# Designing a minibinder for a YhcH/YjgK/YiaL family protein

How can a small protein hold on to a surface of strands and charged loops, where polar groups already have water as a partner? Any group it buries needs a replacement for that water. This is the problem posed by a YhcH/YjgK/YiaL family protein from unclassified Spirochaetota, possibly represented here by one domain. All structures and outcomes below are model predictions, not experimental results.

The target: MIADTLAHLERYRGLDPRLDRGLEALRRLAGDAPESDGRHELEGAELYASLSTYETGNPVEKSYEAHRRYIDIQAVLSGRELLYWAPLAGLAARRAYSEAEDVAFFENPAGGGAGLLLDPGSFIVLFPQDAHKPGCHPARGGGETVRKLVLKVRV

The starting 89-residue minibinder: VNLSNRKYRIKGPEGTLYFKTLEEVFNYIKYDGKLGFLLEYVKSIARDKGLSVDEAIEEMIEYLEENPEKFEELRKIFDELYEEYERER

The binder's second strand initially pairs with target Thr53 and Glu55, while its loops and helices reach the surrounding surface. Each round edits the current lead, beginning with this design, and is compared with it. Edits carry forward only where stated.

## The termini and first helix

What does L3M/R6K/E88S do to the starting design? The predicted effect is negative. In the binder's N-terminal loop, Met3 adds packing against target Thr53, and Lys6 keeps arginine's salt bridge to target Asp37. Near the other end, Ser88 hydrogen-bonds to target Arg95. However, binder Asn27 loses its hydrogen bond to the target Arg39 backbone. No single edit can be blamed.

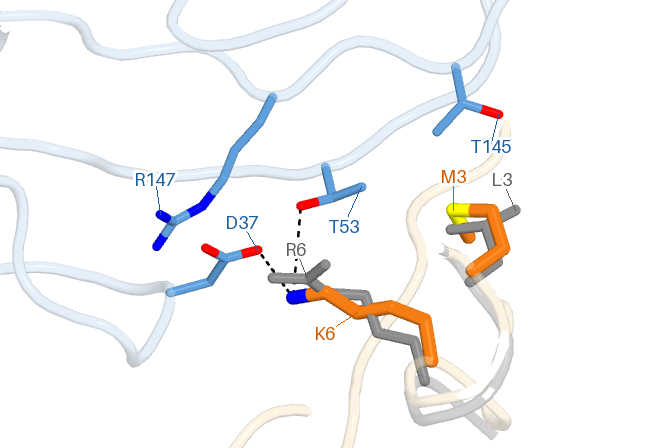
R6K and L3M near target Asp37, Thr53, Thr145 and Arg147, with old side chains gray, new ones orange and target residues blue. Here and below, any dashes link polar atoms that lie close in one sampled model; the discussion ignores those that don't recur across predictions.

How does N27M fare on its own? It is a far poorer predicted binder. Asn27, in the binder's first helix, offers its amide to the target Arg39 backbone. Methionine cannot replace that hydrogen bond, and the variant has no reliable docked position. The bond may matter in this arrangement of the chains.

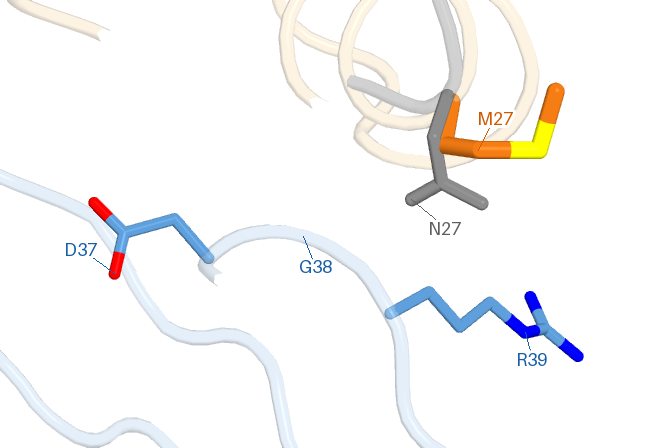
N27M beside target Asp37, Gly38 and Arg39.

## The binder's loops and neighboring contacts

What follows from E14R/K34G? The pair comes out ahead in the prediction and becomes the current lead. Binder Arg14 keeps glutamate's backbone hydrogen bond to target Lys62 and adds a salt bridge to target Glu65, previously the partner of binder Lys34. Gly34 gives up that bridge and packing on target Phe105, but its backbone bonds to target Glu101. Binder Tyr85 also gains a hydrogen bond to target Arg95. The two loops plausibly divide the work better, though neither edit is isolated.

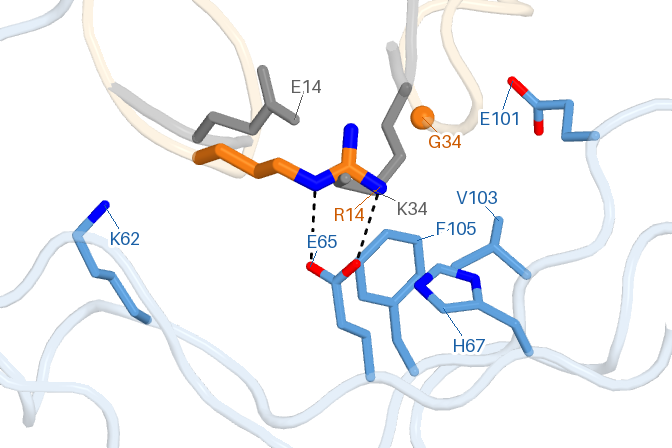
E14R and K34G with target Lys62, Glu65, Glu101 and Phe105.

What happens with Y28N? It is strongly disfavored by the calculation. Tyr28, in the binder's first helix, rests against target Ser52, whereas the smaller asparagine only grazes target Gly38 and Leu51. Despite new hydrogen bonds to target Glu101, binder Thr16 and Gly34 lose their backbone bonds to the target. The ring probably helps seat the wider interface.

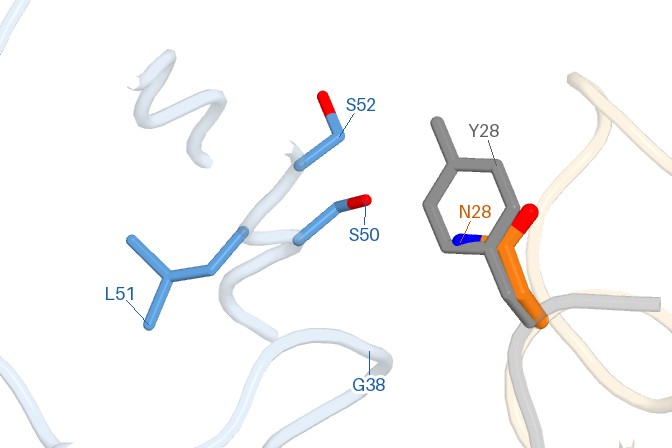
Y28N near target Gly38, Leu51 and Ser52.

Where does R14Y/K20R/Y85W land? It comes out behind in the prediction. Binder Tyr14 retains the backbone bond to target Lys62 but has no charge for target Glu65. In the last helix, Trp85 adds packing on target Phe105 while losing tyrosine's side-chain bond to target Arg95. Binder Arg20 gains a bond to the target Glu35 backbone. The lost polar contacts may outweigh these gains.

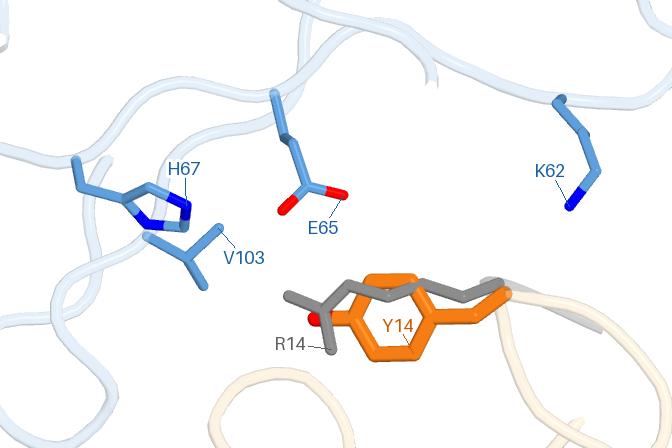
R14Y near target Lys62, Glu65, His67 and Val103.

What about Y28F/L35F? The prediction is about level. Binder Phe28 still packs on target Ser52, suggesting that the ring matters more than tyrosine's hydroxyl. Binder Phe35, like leucine, bonds to target Glu101 through its backbone.

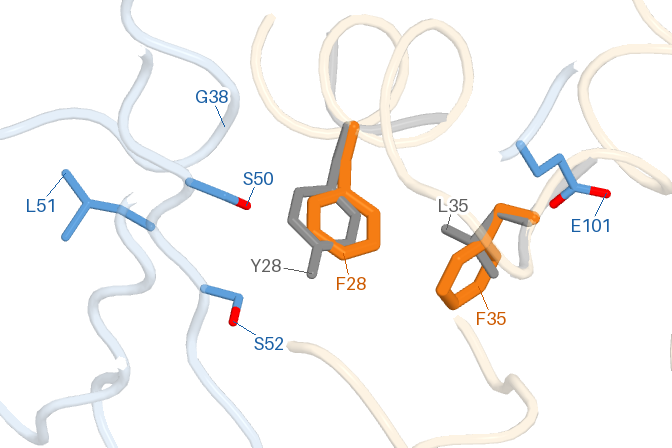
Y28F and L35F with target Ser52 and Glu101.

How does R14Q/Y18K compare? It is expected to hurt. Neutral binder Gln14 packs on target Tyr54 but forfeits the Glu65 salt bridge. On the binder's second strand, Lys18 preserves the backbone pairing with target Thr53 and adds a hydrogen bond to target Thr145. Binder Asn27 and Gly34 lose their hydrogen bonds to the target. Both replacements of Arg14 accompany setbacks, which suggests its charge is useful, although other edits cloud both results.

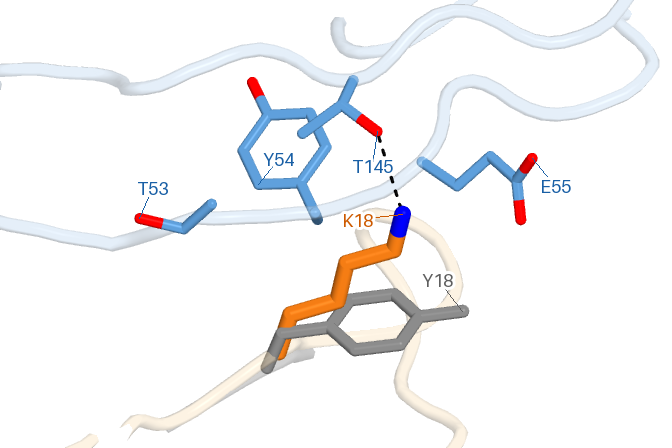
Y18K beside target Thr53, Tyr54, Glu55 and Thr145.

## Around target Arg95 and Glu101

What is the effect of Y85M? The variant is a poorer predicted binder. Binder Met85 keeps the backbone bond to target Arg95 but loses tyrosine's packing and side-chain hydrogen bond. A flat ring with a hydroxyl probably suits arginine better than a flexible, nonpolar chain does.

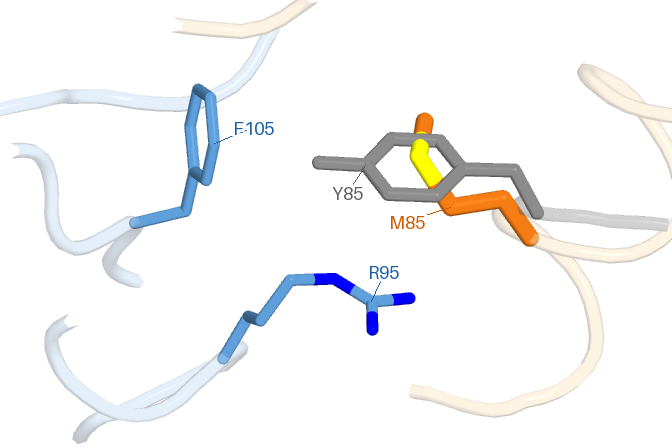
Y85M near target Arg95 and Phe105.

And E88D, in the same helix? The calculation shows little difference. Both acidic binder side chains only brush target Arg95, so shortening this one has little to disturb.

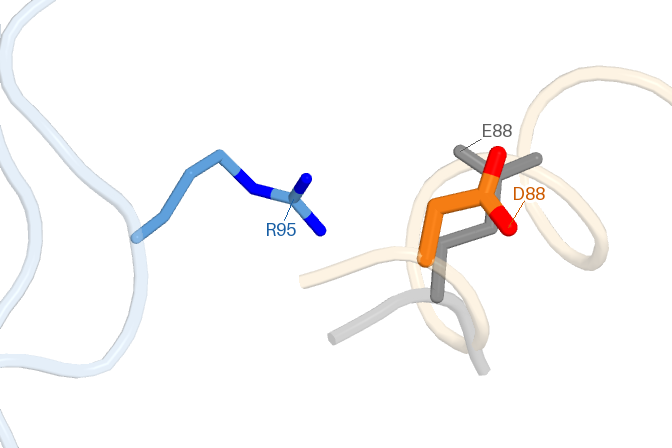
E88D beside target Arg95.

What comes of L35M? It is favored by the calculation and becomes the current lead. Leucine and methionine make the same backbone bond from this binder loop to target Glu101, so the contacts do not explain the gain.

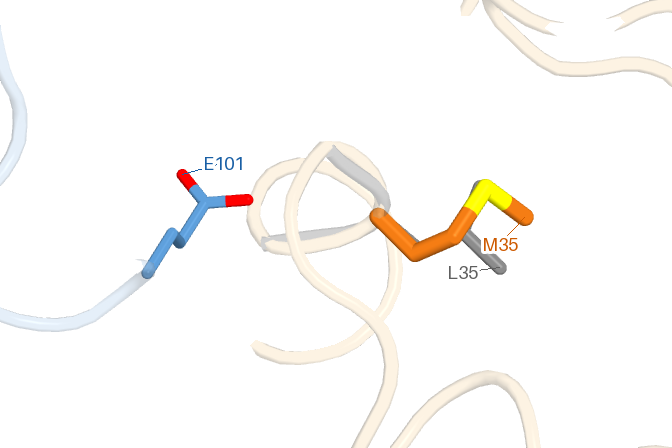
L35M beside target Glu101.

## Along the target's strands and the Asp37 loop

How does K20V/E24M/R89E turn out? The predicted effect is strongly negative, with no dependable placement of the binder. In the current lead, binder Lys20 forms a salt bridge with target Glu35, and binder Glu24 packs on target Ser36 and Asp37, hydrogen-bonding to the latter's backbone. Nonpolar replacements cannot supply those polar contacts, a possible cause. Reversing the charge of binder Arg89, at the fringe near target Arg94, cannot be judged separately.

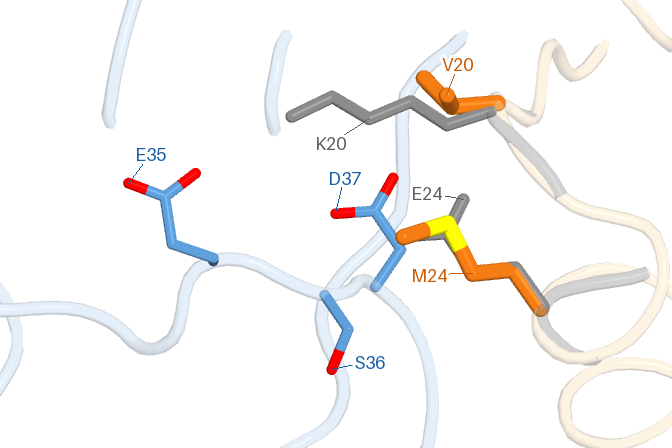
E24M and K20V near target Glu35, Ser36 and Asp37, with the variant laid onto the earlier design's pose.

Does V1T change anything? The prediction hardly moves. The binder's first residue trades some of valine's packing, including that on target Val146 and Arg147, for a hydrogen bond to target Ser78, while staying against Thr145. The exchange appears roughly even.

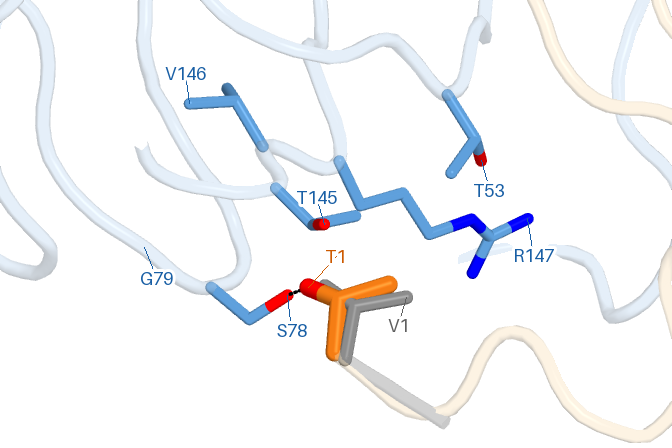
V1T among target Ser78, Thr145, Val146 and Arg147.

What results from Y18F/E24D? The pair comes out far behind in the prediction. Binder Phe18 keeps the strand pairing but lacks the hydroxyl that bonds to target Glu55. The shorter binder Asp24 still touches target Ser36 but loses the Asp37 backbone bond. Binder Phe19 gains packing on Asp37. Chemically conservative edits can thus remove specific hydrogen bonds, and either loss could be responsible.

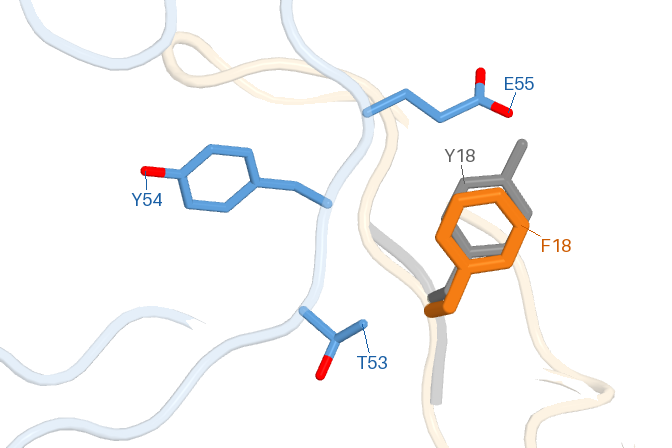
Y18F beside target Thr53, Tyr54 and Glu55.

How does the calculation treat R6K/E88P? The combination is disfavored. Binder Lys6 keeps the salt bridge to target Asp37 but loses arginine's hydrogen bond to target Thr53. Binder Pro88 makes no lasting target contact and may strain the end of its helix. Binder Tyr28 also leaves target Ser52. Both Lys6 variants trail their leads, but each also changes position 88, so the cause remains open.

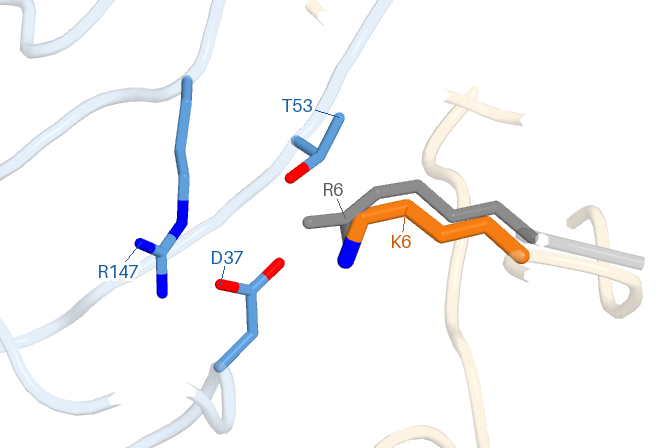
R6K near target Asp37, Thr53 and Arg147.

What does L3G/L17T/N27M bring? It is a better predicted binder and becomes the current lead. Binder Gly3 abandons leucine's packing on target Thr145, Thr17 only skims target Tyr54 where leucine packed, and Met27 grazes target Asp37 and Gly38 instead of bonding to Arg39.

The whole binder shifts. Its Arg6 loses the bonds to target Asp37 and Thr53, but its Pro13 and Arg14 gain backbone bonds to target Ser63, and its Tyr18 now pairs with target Glu55. Loosening the old contacts may permit this new alignment. N27M, so costly alone in the earlier design, is accommodated here: an edit's value depends on its setting.

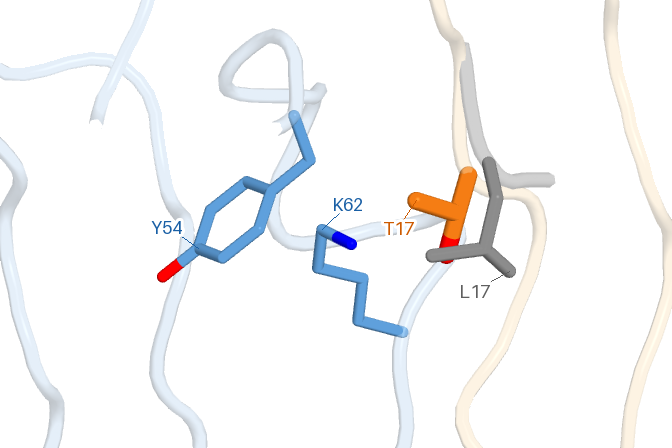
L17T near target Tyr54 and Lys62, with the old binder laid onto the new pose.

## The Glu101 loop and the binder's second helix

What happens under G34V/M35Y? The pair is expected to hurt considerably. Binder Val34 packs on target Glu101, Val103 and Phe105, while Tyr35 has no persistent target contact. Binder positions 34, 35 and 36 all lose their backbone bonds to Glu101. Since aromatic phenylalanine was tolerated at 35 earlier, the branched valine may be distorting a turn that glycine permits, though the edits are not separated.

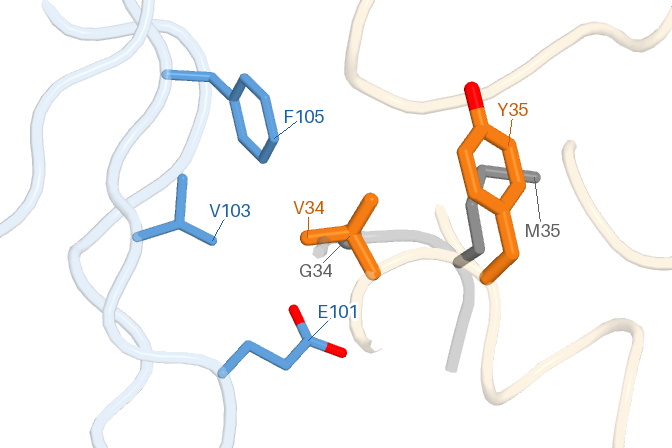
G34V and M35Y near target Glu101, Val103 and Phe105.

What does K43E do? The predicted effect is about neutral. Neither side chain at this position in the binder's second helix stays in contact with the target, which probably explains why reversing the charge matters so little.

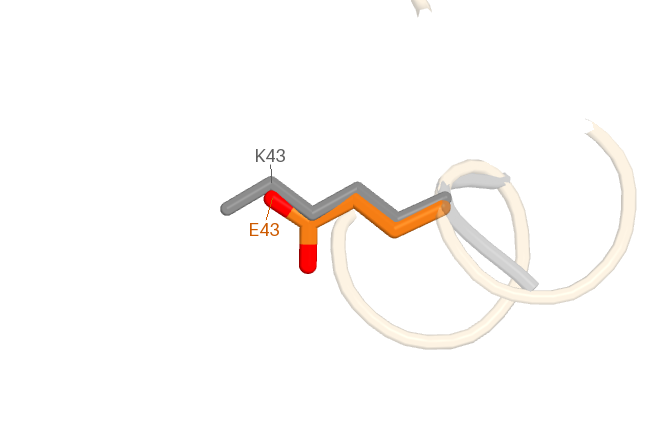
K43E, with no target residue close enough to be drawn.

## What this target asks of a binder

The best design carries L3G/E14R/L17T/N27M/K34G/L35M. It is a far better predicted binder than the start, with a confidently modelled interface.

Its sequence: VNGSNRKYRIKGPRGTTYFKTLEEVFMYIKYDGGMGFLLEYVKSIARDKGLSVDEAIEEMIEYLEENPEKFEELRKIFDELYEEYERER

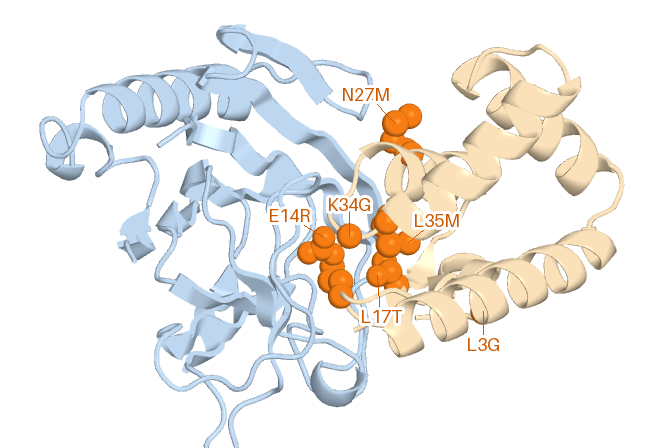
The final complex, with the target pale blue, the binder pale orange and side chains that differ from the start as orange spheres.

The predictions favor backbone hydrogen bonds supported by well-placed side chains. Binder Pro13 and Arg14 bond to target Ser63, with arginine supplying a positive charge for target Glu65. Binder Tyr18 pairs with target Glu55, while binder Phe19, Glu24 and Tyr31 pack on target Tyr54, Thr53 and Arg39, respectively. The backbone of binder residues 34 to 36 holds target Glu101, and the preferred loop has small, flexible glycine at 34 and methionine at 35. Binder Tyr85 lays its ring against target Arg95, and binder Glu86 forms salt bridges with target Arg94 and Arg95.

The calculations argue against removing the ring at binder position 85 or, in the earlier pose, at 28. Less certainly, since the edits came in groups, they discourage neutralizing Arg14, adding bulk at both 34 and 35, and replacing Tyr18 or Glu24. Extra packing is not a dependable substitute for lost hydrogen bonds, and every contact needs reassessing when the binder shifts.